Side-chain edits in a minibinder against a Spirulina M67 family peptidase

The target was an M67 family peptidase from Spirulina, with this sequence: MVLCLTAAHTEALCVHSQQAYPEECCGVLLGHWVAGDGIVVEVVAMANVWGQGDLGDLAALGDRDGTDRRRNFALDPQAFLEIQRTARDRQQSILGIYHSHPDHPAVPSEFDRAIAWPEYHYLILAIDQGEKVTMKNWQLDDQGYFQPVPLHLANP

The starting design was an 89-residue minibinder: MFTEADRKALAAMRERMDEIVRSLAESGGRDVDITPEDLRVLQQIFLHQFALPYIRRARRRGATDEEIKELFRRYFGKEFLEILEEELQ

Predicted structure:
């Protein structure tokens, strides 16, 4: 099982993580499941809403403190649902969620694991001092632990 | 064990979910009805992003799964609790 991205998708992910630095960026990967592989068609950037409005009050009650988007992210639930509805109308699926780790490795945290969705790819972008970006892809196994999943760069 | 702030947070989560459903129904486009699948997706994003972090914190502070489920039962329907129970196992 692999996740396939084009160079254009990779560039969009890098740019988003660089523009959000030193905060975490996040978003969704849309495309098709083909014989167990994830074929990305579109990268959808989303606002990191960690600590905003009523959702901020909810986030503050969790394991992690406060409004620090440098170390946390949250997707807007209404935007997520709208993306899912639009993808369904286009006969596409949400393949996964991406987020960045400013100045930390592209390795999921225990918090990332605790909230992770089964079956989704979790693409993590490590961004070093706002410049160098490395990517690693992860998926939960049947015991709820992240295992690395290969990234394949598809030709244009 | 559960504070007034905890109850306020759960009520806010329920209200926010209800607002999203109302907003989508009022958008007026074709096929704007919220399907059961849409409601399940909405419940799942709230569960994963907000309820699970809160539950993890509550468990570390000594709350039992039954105490947690009773607290959520006040604010959420049977379908949300079924999803929650699946994730708690």
């Amino acid at each position: 099982m692999v996740l396939c991205l084009t160079a254009a998708h990779t560039e969009a992910l890098c740019v988003h993580s660089q523009q959000a630095y030193p905060e975490e960026c996040c978003g969704v990967l849309l495309g098709h499941w083909v014989a167990g592989d994830g074929i990305v068609v579109e990268v959808v950037a989303m606002a990191n809403v960690w600590g905003q409005g009523d959702l901020g009050d909810l986030a503050a009650l969790g394991d992690r403190d406060g409004t620090d988007r440098r170390r946390n992210f949250a997707l807007d639930p209404q935007a997520f649902l709208e993306i899912q509805r639009t993808a369904r109308d286009r006969q596409q699926s949400i393949l996964g969620i991406y987020h960045s780790h400013p100045d930390h490795p592209a390795v999921p945290s225990e918090f990332d694991r605790a909230i992770a969705w089964p079956e989704y790819h979790y693409l993590i972008l490590a961004i070093d001092q706002g410049e160098k970006v490395t990517m690693k892809n992860w998926q939960l196994d049947d015991q709820g632990y992240f295992q690395p999943v290969p990234l394949h760069l598809a030709n244009p | 064990m559960f504070t007034e702030a905890d109850r306020k947070a759960l009520a806010a989560m329920r209200e926010r979910m209800d607002e999203i459903v109302r907003s989508l129904a009022e958008s007026g486009g074709r096929d704007v009805d919220i399907t059961p699948e849409d409601l399940r997706v909405l419940q799942q994003i709230f569960l994963h992003q907000f309820a699970l972090p809160y539950i993890r914190r509550a468990r570390r502070r000594g709350a039992t799964d039954e105490e947690i489920k009773e607290l959520f039962r006040r604010y959420f329907g049977k379908e949300f609790l079924e999803i929650l129970e699946e994730e708690l196992q």

Every structure and binding outcome described here was predicted by computer, and none was measured.

Trial 1 made the edits A9E+T35Q+I45E, and the variant's affinity was estimated to be far lower than that of the running best, at this point the starting design. The variant could not be placed reliably on the target, so only the old contacts offered clues. Binder Ile45, on the second helix, had rested against the target's Pro77, Phe80 and Trp117. Binder Ala9, on the first helix, had met target Leu61, and Thr35, in a binder loop, had only grazed target Arg88. Putting charged glutamates against nonpolar surfaces was the likely problem, since a carboxylate gives up water there and gains no partner.

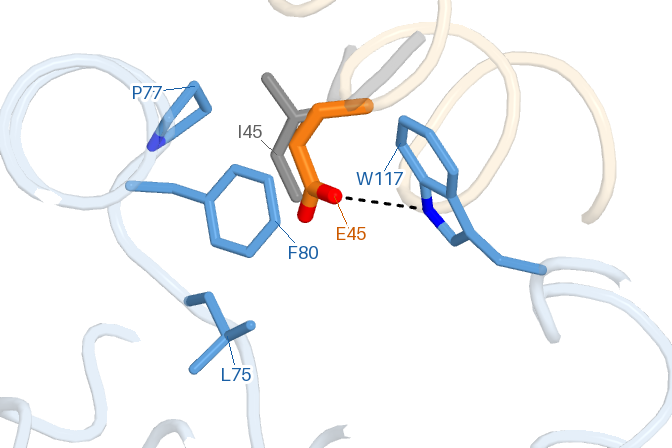
The I45E edit near target Leu75, Pro77, Phe80 and Trp117, with the old side chain in gray, the new one in orange and target residues in blue. Only one of the repeated predictions is pictured each time, with dashes for its possible hydrogen bonds; a bond that most other predictions lack is treated as absent in the text.

Trial 2 gave the binder V21G+H48Y, which was predicted to make it bind much worse. His48, on the binder's second helix, had hydrogen-bonded to the target backbone at Ile115 and Ala116 while lying against Trp117. Tyrosine touched target Trp117 and Pro118 but lost those bonds, perhaps because its hydroxyl sits much farther out than the ring nitrogens of histidine. Binder position 21 had no lasting target contact in either form, although glycine may have loosened the first helix.

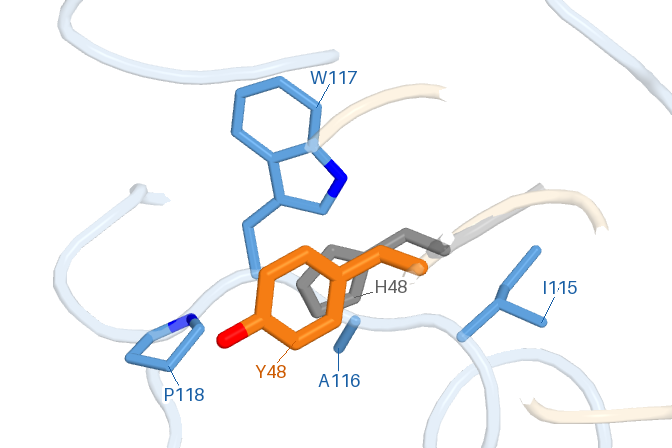
The H48Y edit beside target Ile115, Ala116, Trp117 and Pro118.

In trial 3, V32E+V41A was modelled as about as effective a binder as the running best. Val41, on the binder's second helix, had nestled against target Phe80, Leu81 and Gln84, whereas alanine only brushed the last two. Binder Ile45 picked up contact with target Leu81, which may have compensated. In the binder's loop, Glu32 lost the faint touch that valine had made with target Arg85. Neither valine appeared essential, but the edits were not kept.

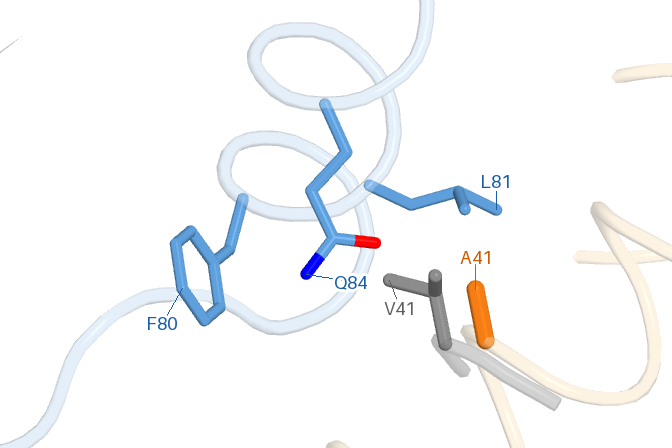
The V41A edit facing target Phe80, Leu81 and Gln84.

With H48L+P53N in place for trial 4, the target was predicted to be engaged far worse than by the running best. Binder Leu48 still lay against target Trp117, but a hydrocarbon side chain cannot make the hydrogen bonds that histidine had. Farther along the same helix, Pro53 had fitted against target Phe111 and Ile115, and the polar asparagine kept only a slight touch on Phe111. Either change could have accounted for the loss.

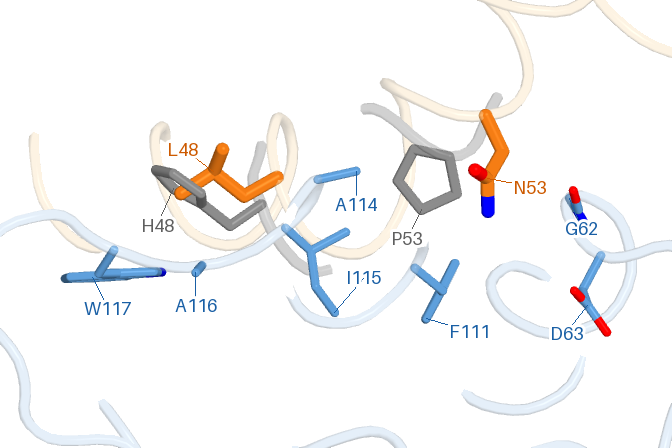
The H48L and P53N edits, with target residues including Phe111, Ile115, Ala116 and Trp117.

Trial 5 assessed D38Y+P53I, and the variant was expected to bind far less strongly than the running best. No dependable bound arrangement emerged. Asp38, on the binder's second helix, had formed salt bridges with target Arg85 and Arg88, which a bulky, uncharged tyrosine could not reproduce. Isoleucine kept binder position 53 nonpolar, but it differs from proline in shape and in its effect on the backbone. The two effects could not be separated.

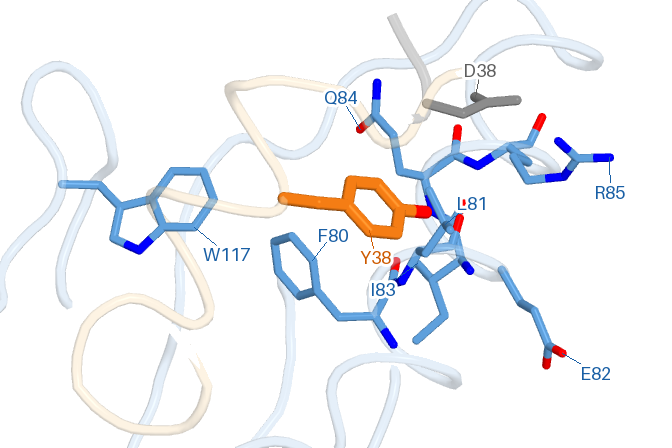
The D38Y edit, with the variant overlaid on the earlier design's pose, near target residues including Leu81, Gln84 and Arg85.

For trial 6, the affinity of the A9L+F50Y variant was estimated to be higher than that of the running best. Tyr50, on the binder's second helix, preserved phenylalanine's contacts with target Leu55 and Leu58 and also reached Pro77. Binder Leu9, though larger than alanine, touched target Leu61 only lightly. Elsewhere, binder Ile45 gained contact with target Leu81, while binder Glu37 lost its salt bridge to target Arg88. The extra reach of tyrosine was a plausible benefit, but neither edit was tested alone. Both were carried forward in the new running best.

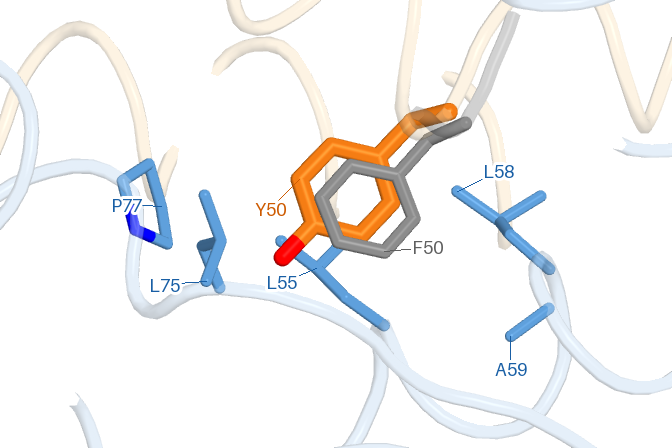
The F50Y edit among target Leu55, Leu58, Ala59, Leu75 and Pro77.

Given L24A+R60M in trial 7, the binder was predicted to bind much as before. Leu24, on its first helix, had leaned on target Leu81 and Glu82, which alanine merely skimmed. Met60, on the second helix, gave up arginine's salt bridge with target Asp63. Meanwhile, binder Arg16 gained a hydrogen bond to target Gln78, and binder Arg30 a salt bridge to target Asp89, possibly offsetting the losses. The running best stayed as it was.

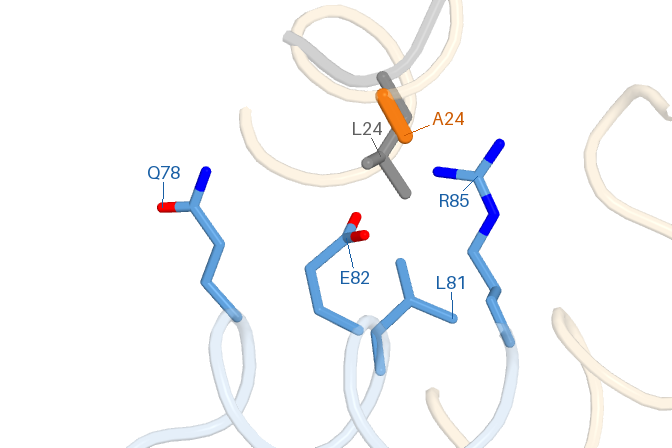
The L24A edit opposite target Gln78, Leu81, Glu82 and Arg85.

Trial 8 tested A12V+R60L, computed to be roughly the equal of the running best as a binder. Val12, on the binder's first helix, made fuller contact with target Asp54 than alanine had, and binder Arg16 switched its salt bridge from target Asp76 to Asp54. Binder Leu60 had no steady partner. Arg60 had now been replaced twice without an evident penalty, suggesting that its bridge to target Asp63 contributed little. These edits were also set aside.

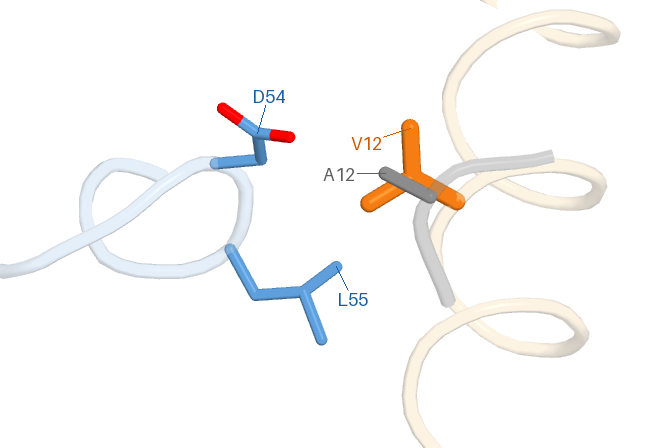
The A12V edit next to target Asp54 and Leu55.

With Q44K+H48Y+R57K in trial 9, engagement of the target was predicted to be worse than with the running best. All three edits lay on the binder's second helix. Lys44 kept glutamine's contact with target Trp117 and added a salt bridge to Glu119. Lys57 stayed against target Leu61, as arginine had, and hydrogen-bonded to its backbone. Tyr48 spread across the target from Ile115 to Pro118, but again without histidine's backbone bonds. New contacts did not guarantee a better design, and the missing bonds may have outweighed them.

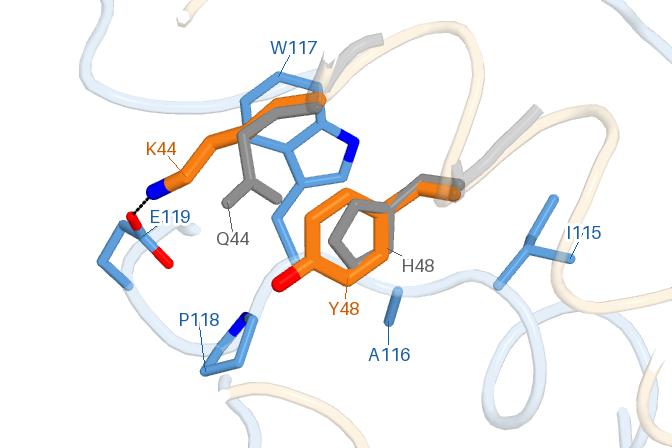
The H48Y and Q44K edits along the target stretch from Ile115 to Glu119.

In trial 10, binding was assessed for L24F+I45F+Y54F, and the variant was predicted to bind more strongly than the running best. Binder Phe45 kept isoleucine's contacts with target Pro77, Phe80 and Trp117, and traded Leu81 for Leu75. A broad aromatic ring plausibly suited this nonpolar, ring-rich patch. Binder Phe24 retained leucine's contacts with target Leu81 and Glu82 and extended to Arg85. Phe54, on the binder's second helix, stayed against target Leu61 without tyrosine's hydroxyl. Binder Tyr50 no longer reached target Pro77, so that contact seemed dispensable. No single edit could be credited, and all three joined A9L+F50Y in the new running best.

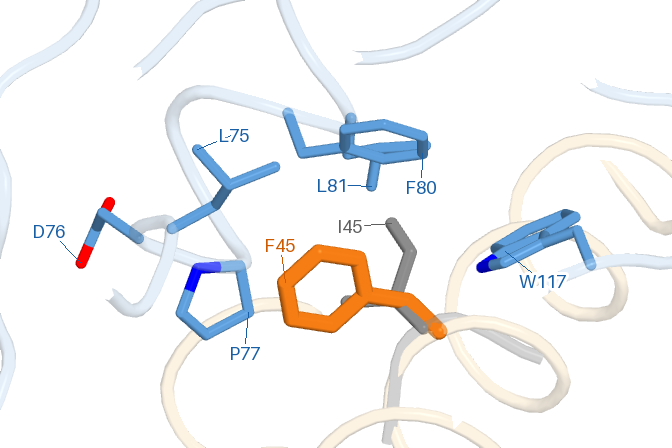
The I45F edit among target Leu75, Asp76, Pro77, Phe80, Leu81 and Trp117.

The T35S+H48Y variant of trial 11 had an estimated affinity far below that of the running best. Ser35, in the binder's loop, lost only threonine's faint contacts with target Arg85 and Arg88. Binder Tyr48 once more lay on target Trp117 and Pro118 without bonding to the backbone, and nearby, binder Gln49 and Pro53 lost contact with target Ala74 and Phe111, respectively. With such a mild companion edit, the histidine replacement was the likelier cause.

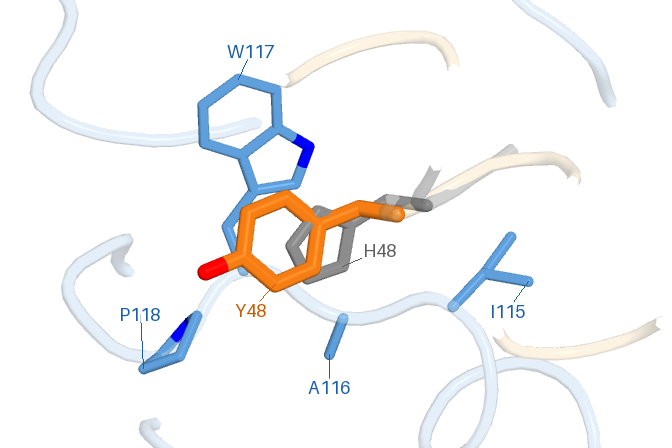
The H48Y edit with target residues Ile115 through Pro118.

Trial 12 introduced M13E+R56S+R57K, which was expected to make the binder bind far worse. Met13, on the binder's first helix, had rested on target Leu55. Glutamate left that contact and sat near target Asp54 and Asp57, where like charges probably repelled. On the binder's second helix, Ser56 lost arginine's marginal contacts with target Gly62, Glu110 and Ala114. Binder Lys57 stayed on target Leu61 and gained a hydrogen bond to the Ala60 backbone and a salt bridge to Asp63. Both M13E and R56S made the binder more negative beside an acidic surface, which may have overridden those gains.

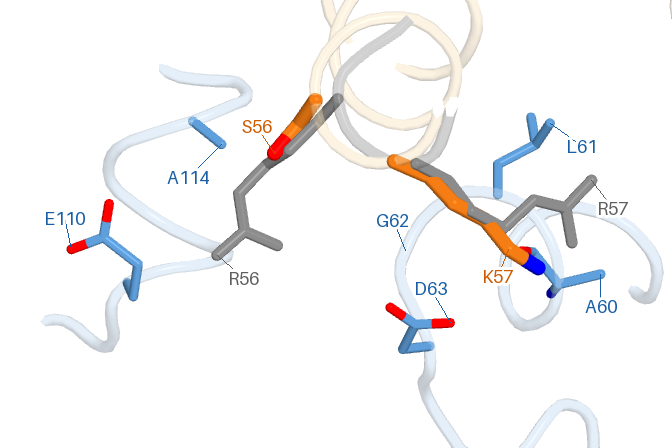
The R57K and R56S edits near target Ala60, Leu61, Gly62, Asp63, Glu110 and Ala114.

In trial 13, E37W+F45R+F54L was predicted to be a much weaker binder than the running best, and its position on the target was too uncertain to read new contacts. Binder Glu37 had formed a salt bridge with target Arg88, and binder Phe54 had covered target Leu61. Binder Phe45 had occupied the nonpolar patch around target Phe80 and Trp117. After the glutamate in trial 1, the result with arginine suggested that this patch disfavored either charge, though other edits were present both times.

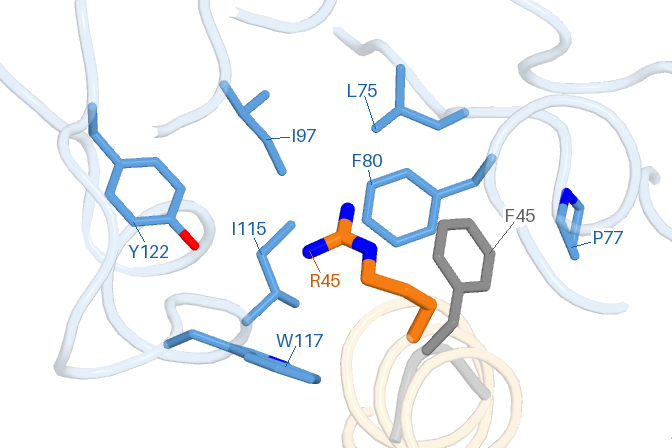
The F45R edit with target residues including Leu75, Pro77, Phe80 and Trp117.

With I20Y+E37H+R57L in trial 14, the target was modelled as engaged far worse than by the running best. Ile20, on the binder's first helix, had fitted against target Pro77 and Gln78, and the larger tyrosine kept only Pro77. Binder His37 replaced the salt bridge to target Arg88 with a hydrogen bond. Binder Leu57 still touched target Leu61 but removed a positive charge near the acidic Asp63. These modest contact changes did not clearly explain so large a drop.

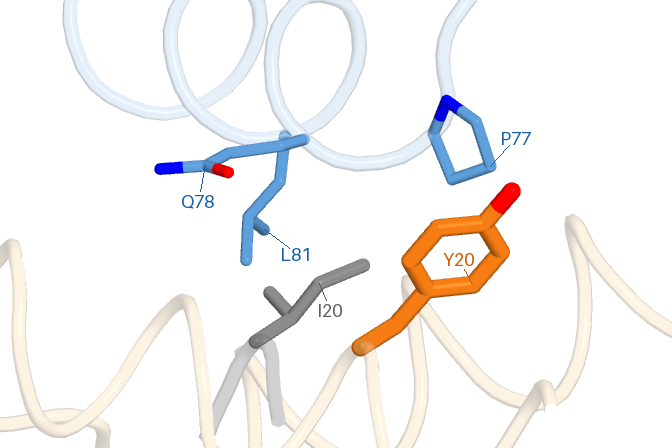
The I20Y edit facing target Pro77, Gln78 and Leu81.

Trial 15 assessed I20T+H48Y, and the variant was computed to bind less strongly than the running best. Binder Thr20 kept the contacts with target Pro77 and Gln78 and added Leu81, although binder Asp38 lost its salt bridge to target Arg85. Binder Tyr48 again touched target Trp117 and Pro118 in place of bonding to the backbone. Every variant lacking His48 had been predicted to bind worse, whatever accompanied the change, which pointed to those hydrogen bonds even though the position was never edited alone.

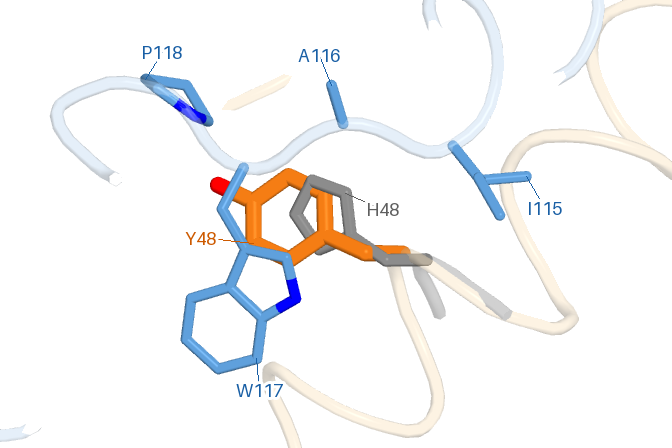
The H48Y edit adjacent to target Ile115, Ala116, Trp117 and Pro118.

The best design overall came from trial 10 and carried A9L+L24F+I45F+F50Y+Y54F. It was predicted to bind better than the starting design, with a confidently modelled interface.

Its sequence was: MFTEADRKLLAAMRERMDEIVRSFAESGGRDVDITPEDLRVLQQFFLHQYALPFIRRARRRGATDEEIKELFRRYFGKEFLEILEEELQ

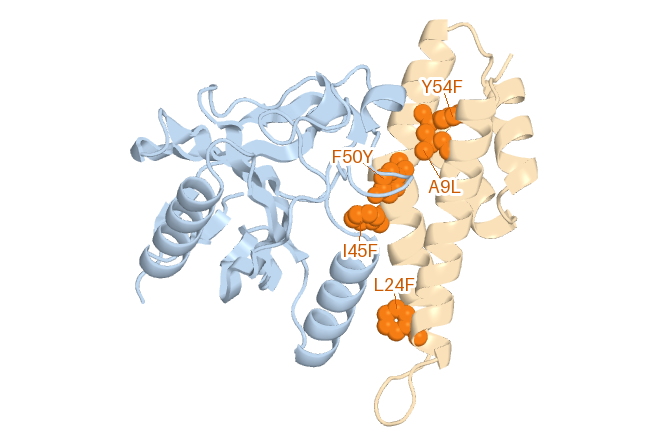
The whole final complex, with the target in pale blue, the binder in pale orange and the side chains that differ from the start as orange spheres.

Taken together, the predictions favored a largely nonpolar binding face with a few precisely placed polar groups. At its center, they favored phenylalanine at binder position 45, against target Leu75, Pro77, Phe80 and Trp117, and histidine at 48, bonded to the target backbone at Ile115 and Ala116. Around these, the preferred binder had Phe24 over target Leu81, Tyr50 and Met13 at the target's Leu55 and Leu58 patch, and Leu9 and Phe54 against target Leu61. It also kept Ile20 on target Pro77, Pro53 against target Phe111 and Ile115, and the acidic Glu37 and Asp38 facing the target's Arg85 and Arg88. Binder positions 12, 32, 41 and 60 appeared more forgiving.

The predictions argued against replacing binder His48, putting a charge at 45, placing glutamate at 9 or 13, and disturbing Asp38 or Pro53. Because the edits always came in groups, these preferences were inferences, best supported where different combinations told the same story.